Student: The target is a chromosome segregation ATPase from Spongiibacteraceae, or possibly one domain of it. The site is a helical surface mixing charged and hydrophobic side chains.

The target sequence is: MMSTKQNFNDMIEKLREQRDDINVKIHLANMEVRDEWQELEQKWGQLVDKTKHLNKEVEPTVESVHAAISLLGEEIKEGYCKVKRAL

The starting nanobody is: DVQLVESGGGLVQPGGSLRLSCAASGFTFSRSTMGWFRQAPGKEREFIGAIGGYSGKTWYAYSEKGRFTISRDNSKNTLYLQMNSLRPEDTAVYYCAALDLRDYGGGSYNYWGQGTLVTVSS

Here is the predicted structure of the unmutated complex.
Amino acid sequence: MMSTKQNFNDMIEKLREQRDDINVKIHLANMEVRDEWQELEQKWGQLVDKTKHLNKEVEPTVESVHAAISLLGEEIKEGYCKVKRAL
Amino acid sequence: DVQLVESGGGLVQPGGSLRLSCAASGFTFSRSTMGWFRQAPGKEREFIGAIGGYSGKTWYAYSEKGRFTISRDNSKNTLYLQMNSLRPEDTAVYYCAALDLRDYGGGSYNYWGQGTLVTVSS
């Protein structure tokens, strides 16, 4: 049975693979796509930081924070798909 | 500047329905996670649910039992909360909220509207 922390870590590993793929080609993108990528990089930083912080906490995560992190991961996933299609 | 304005609140009888709207401006609405919260008199603010921008996926609080539906219309920069089978316990001020990625404040929602009052009473 996977814990909430393990689920977030698994999500980050999958997203990191997509992020690495995009980094190879993002310099070829037009300004609009690069601006969108910059926003996704900020979201990525937030996700990694929040998951790292959660991994150090003993107490349960407040539900609204859990929802925000889960949806942030889904937003990054869909954003990466969109940027990849524009490359 | 970010602005969130809730509307659609009012007095409704038990069992009734109400749709709340949240008009958003000053940020890229279509890419932002949005949430609904409420605060009943004398109680702490309660999470209702959230919806993603790109994904459109919803997350409803565990306490929510299928009476409320969150949706968005990105062409109108508007977030919605459809509330059905309303009960007196649903009486509260309802707030929409947005997560601002440029102002990372601990992973919580950073922008809030002023709220709209929903009163469920006989």

How should I read the comparisons?

Tutor: Every structure and binding effect here is predicted rather than measured. Numbering runs sequentially along each chain, without an antibody scheme. Mutations are always in the binder and are made on the template, meaning the best design so far.

Student: How does G53R/L101E/Y109S change binding?

Tutor: It sharply erodes predicted binding. In the template, G53 in CDR2 makes a backbone hydrogen bond to target E75. In CDR3, L101 grazes target Q46 and L72, and Y109 grazes target S64. The variant has no reliable pose, so no single mutation can be blamed.

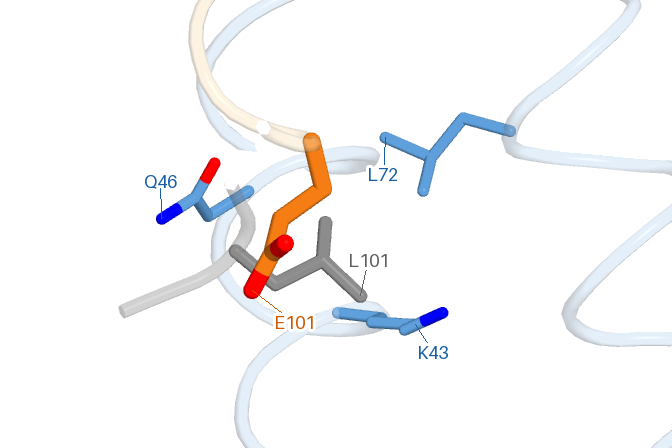
L101E beside target K43, Q46 and L72, with the old side chain gray, the new one orange and target residues blue. Only one of the repeated predictions is pictured each time, with dashes for its possible hydrogen bonds; some don't hold up in repeat predictions, and the text doesn't count them.

Student: What's the binding verdict on I51L/D100K/R102Y?

Tutor: Unfavorable: weaker predicted binding. I51 in CDR2 only brushes target L71. In CDR3, D100 brushes target Q46 and R102 has no steady partner. The variant cannot be placed confidently, and those sparse contacts don't explain the loss.

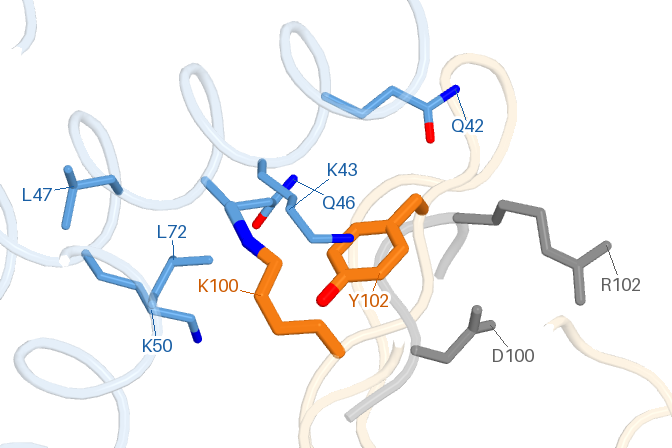
R102Y and D100K with target Q42, K43, Q46, L47, K50 and L72.

Student: Would you expect G52H to destabilise the complex?

Tutor: Yes, it is predicted to be greatly destabilised. G52 in CDR2 lightly touches target L71 and E75, and with histidine no convincing pose emerges. The ring may crowd the helix, or the loop may need glycine's backbone freedom.

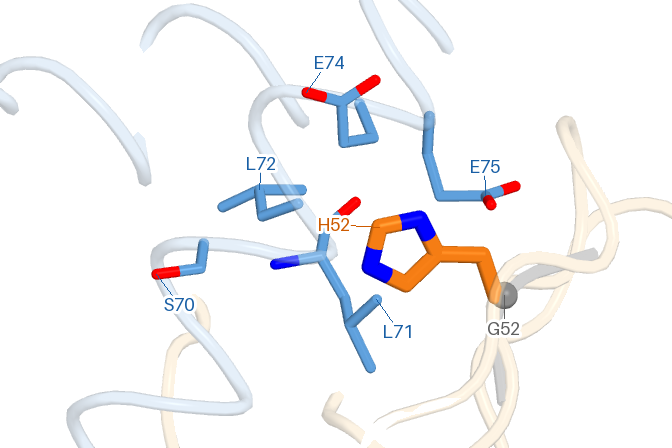
G52H laid onto the template's pose, with target S70, L71, L72, E74 and E75.

Student: Relative to the template, would R31S raise or lower binding?

Tutor: Neither; predicted binding is about the same. This CDR1 residue keeps its backbone hydrogen bond to target K43 but loses its salt bridge to target E39, while binder Y104 leaves target K50. That salt bridge seems dispensable.

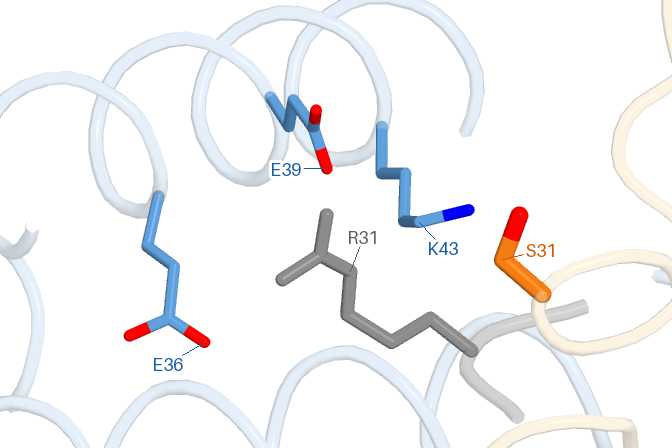
R31S with target E36, E39 and K43.

Student: What does G53A do?

Tutor: It leaves predicted binding as is. The hydrogen bond to target E75 comes from the backbone and survives, so the added methyl appears to fit without contributing.

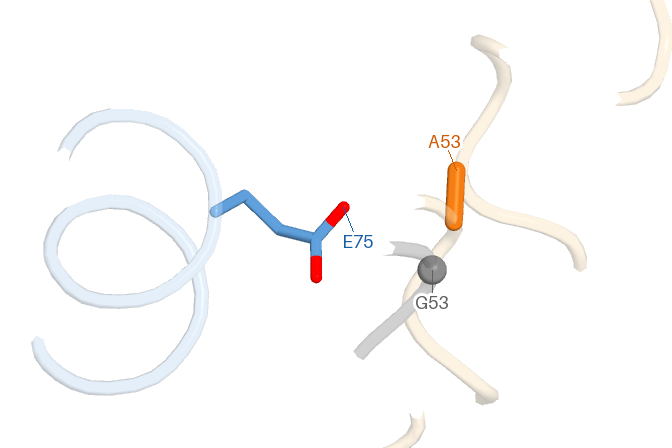
G53A with target E75.

Student: What's the verdict on G52Y/S55R/W59L?

Tutor: Unfavorable: much weaker predicted binding. All three lie in CDR2. S55 normally rests against target E74 and hydrogen-bonds to E75, while W59 covers target H66, A67 and S70. No trustworthy pose remains. Replacing G52 might be enough, as with histidine, but the effects can't be separated.

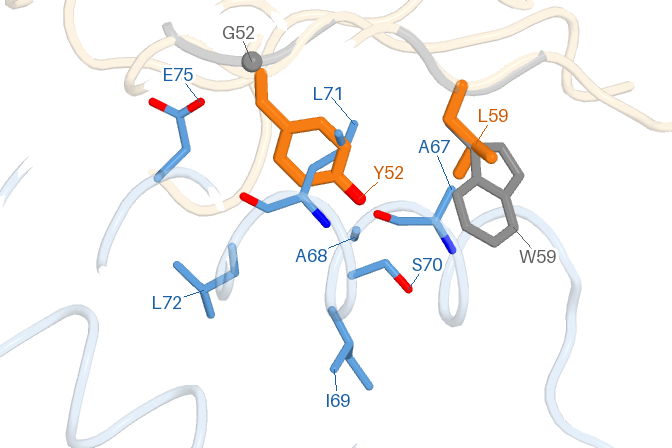
W59L and G52Y laid onto the template's pose, with target A67 through L72 and E75.

Student: Would T28I destabilise the complex?

Tutor: No, predicted stability stays about the same. T28 in CDR1 has no steady contact, and isoleucine merely skims target E39, while binder Y104 loses its packing on target K50. The position looks peripheral.

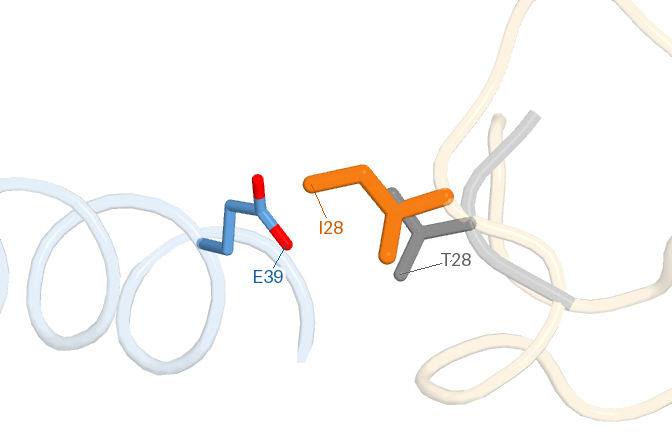
T28I with target E39.

Student: Would S108Y be expected to raise or lower binding?

Tutor: Raise it, by prediction. S108 in CDR3 has no lasting contact, whereas tyrosine packs against target K50, V65, A68 and I69. Binder Y109 also settles onto target S64. The ring plausibly covers a largely hydrophobic patch that serine cannot reach. This variant becomes the template.

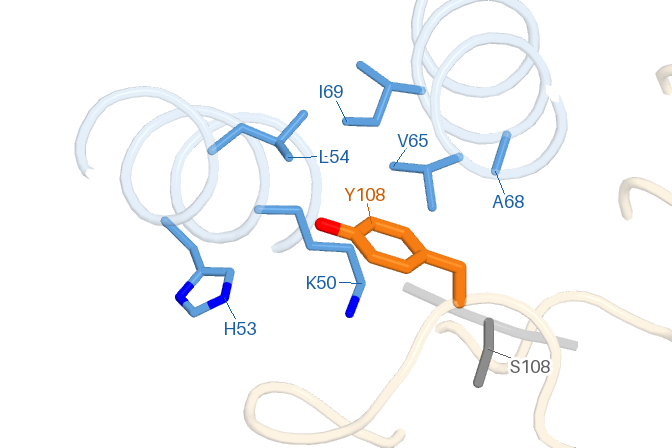
S108Y with target K50, H53, L54, V65, A68 and I69.

Student: How does L101Y change binding?

Tutor: It erodes predicted binding. Leucine lies against target Q46 and L72. Tyrosine instead packs against target Q42 and K43, with a backbone hydrogen bond to Q46. Trading the hydrophobic L72 contact for polar neighbours may be the cost.

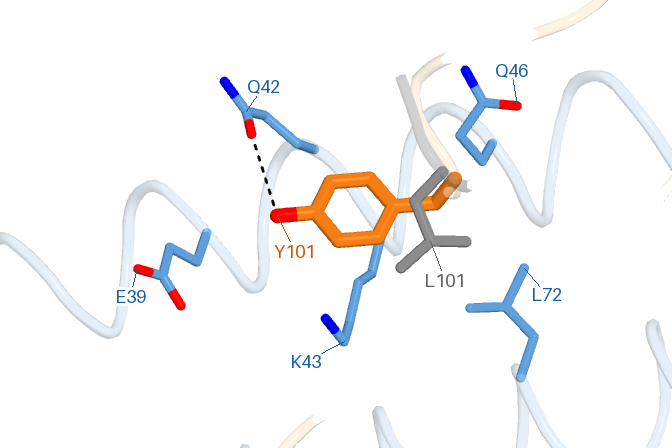
L101Y with target E39, Q42, K43, Q46 and L72.

Student: And the verdict on G52N/W59V/D103S?

Tutor: Unfavorable: weaker modelled binding. N52 hydrogen-bonds to the backbone of target L71. V59 touches target A67 and L71 but gives up H66 and S70, and CDR3 position 103 stays marginal. Binder Y54 and S55 lose their backbone bonds to target E75, and Y54 its bond to target E36, suggesting that CDR2 shifts.

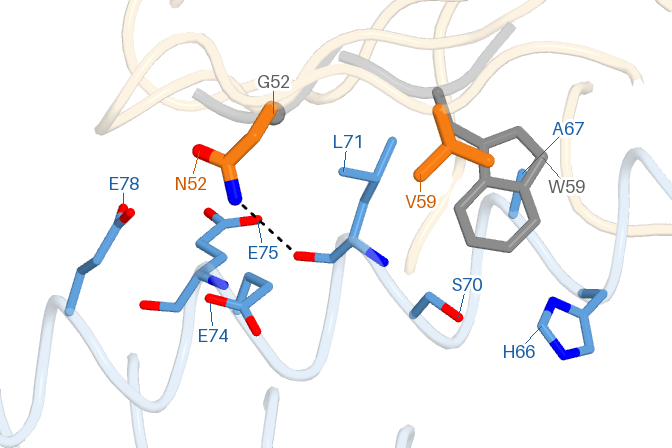
W59V and G52N with target H66, A67, S70, L71, E74, E75 and E78.

Student: Would you expect S55Y to destabilise the complex?

Tutor: No, computed stability hardly moves. Tyrosine keeps the backbone bond to target E75, drops serine's side-chain bond, and packs along target E75, E78 and G79 instead of E74. Binder D103 gains a backbone bond to target K50, but binder Y54 loses contacts with target E36, E75 and E78. Gains and losses seem to cancel.

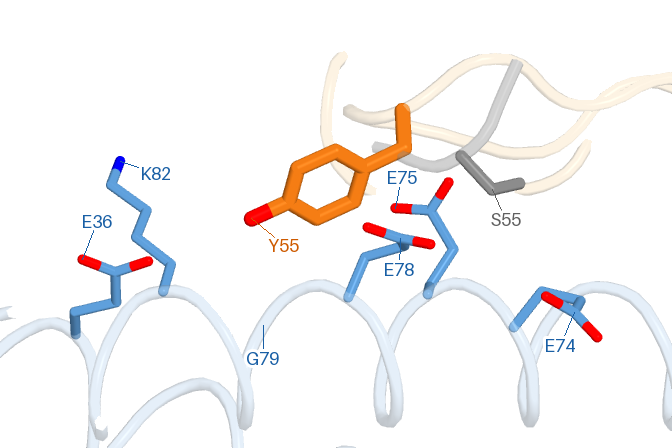
S55Y with target E36, E74, E75, E78, G79 and K82.

Student: Would G106A raise or lower binding?

Tutor: Raise it, according to the prediction. Neither residue at this CDR3 position steadily touches the target, so contacts don't explain the gain. Alanine might stiffen the loop, but that is conjecture. G106A joins S108Y in the template.

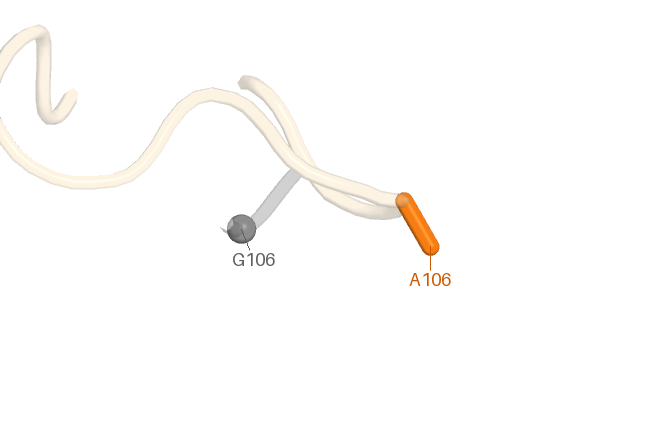
G106A, with the earlier binder laid onto the new pose and no target residue close enough to draw.

Student: What does T33S do to binding?

Tutor: It erodes predicted binding severely. Both residues at this CDR1 position contact target L71, though binder R31 and S55 lose their packing on target E39 and E74, respectively. Threonine's extra methyl may help seat the binder snugly against the helix.

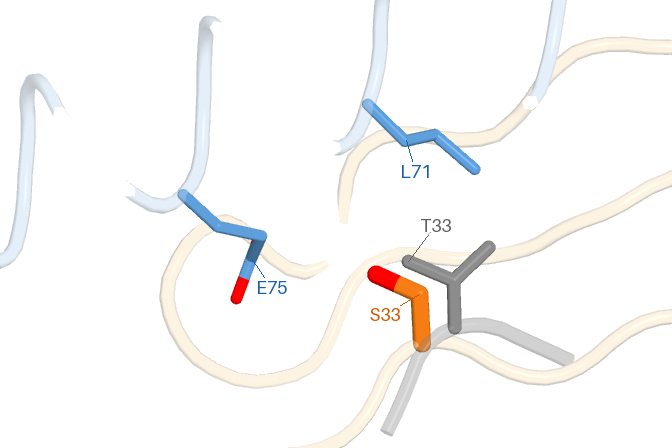
T33S with target L71 and E75.

Student: What's the binding verdict on R31Y/S55G/K57Y?

Tutor: Unfavorable: weaker binding is expected. Y31 swaps the salt bridge to target E39 for a hydrogen bond. G55 loses hold of target E74 and E75, and Y57 in CDR2 gives up a salt bridge to target E74 while bonding to E78. Binder W59 gains a hydrogen bond to target E63, but binder T33 comes off target L71. Any of those losses could matter.

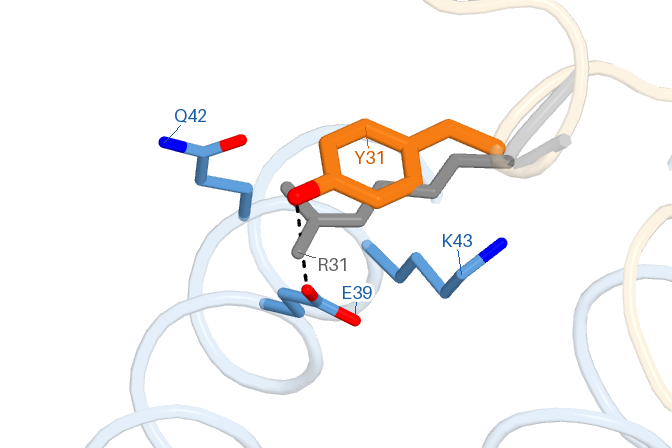
R31Y, with the earlier binder laid onto the new pose, beside target E39, Q42 and K43.

Student: Would G52A/Y104E/Y109H destabilise the complex?

Tutor: Yes, the predicted loss is large. In the template's CDR3, Y104 packs against target Q46, D49 and K50, while Y109 covers target S64 and A68 and bonds to the S64 backbone. The variant has no dependable pose. Losing both tyrosines, placing a negative charge near target D49, or replacing binder G52 could each contribute.

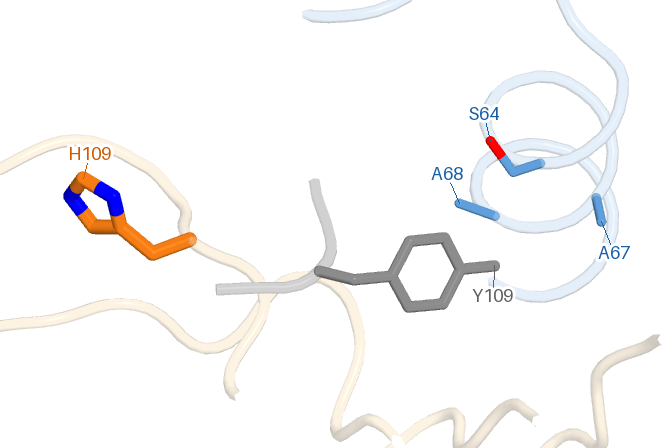
Y109H laid onto the template's pose, with target S64, A67 and A68.

Student: Relative to the template, would T33V/K57A/L101Y raise or lower binding?

Tutor: Raise it, the prediction says, and all three are kept. V33 retains target L71 and adds E75, against which binder S55 now also packs. A57 still touches target E74, without the salt bridge. Y101 keeps leucine's packing on target Q46 and L72, exchanges K43 for A68, and hydrogen-bonds to the A68 backbone. Its own backbone bond moves from target Q46 to K50.

On its own in an earlier template, L101Y loses target L72 and weakens predicted binding, so its surroundings may decide how the ring sits. No one mutation can take the credit here.

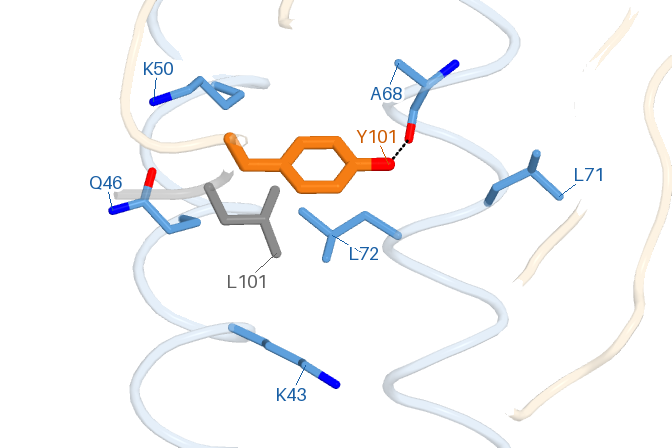
L101Y with target K43, Q46, K50, A68, L71 and L72.

Student: Which design is best overall?

Tutor: The one carrying T33V/K57A/L101Y/G106A/S108Y. It is predicted to bind far better than the start, with moderate confidence in the modelled interface.

Its sequence is: DVQLVESGGGLVQPGGSLRLSCAASGFTFSRSVMGWFRQAPGKEREFIGAIGGYSGATWYAYSEKGRFTISRDNSKNTLYLQMNSLRPEDTAVYYCAALDYRDYGAGYYNYWGQGTLVTVSS

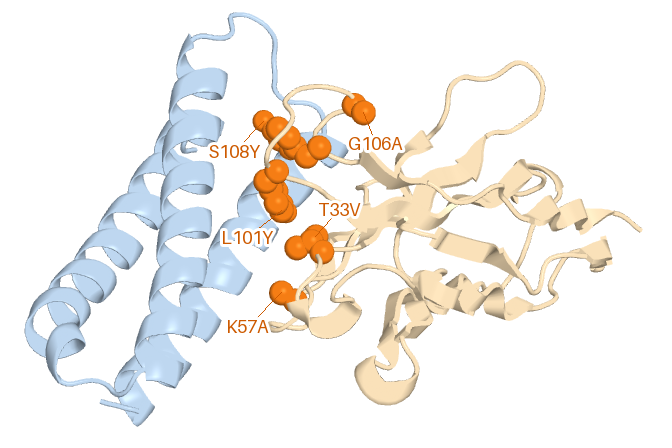
The whole final complex, with the target pale blue, the binder pale orange and side chains that differ from the start as orange spheres.

Student: So what does this target want from a binder?

Tutor: The predictions favor hydrophobic and aromatic cover along the target helix from S64 to L72. On the binder, that means a small branched side chain at 33, tryptophan at 59, framework F37 and F47, and tyrosines at 108 and 109, with Y104 reaching target K50 nearby. Position 101 does best when it keeps contact with target L72, and alanine is favored over glycine at 106. The backbone of binder residues 53 to 55 supplies hydrogen bonds to target E75, whereas the salt bridges from binder 31 and 57 appear optional.

The predictions argue against shrinking binder 33 to serine or disturbing those backbone bonds. They also favor keeping G52: every variant replacing it fares worse, although only histidine is tested alone.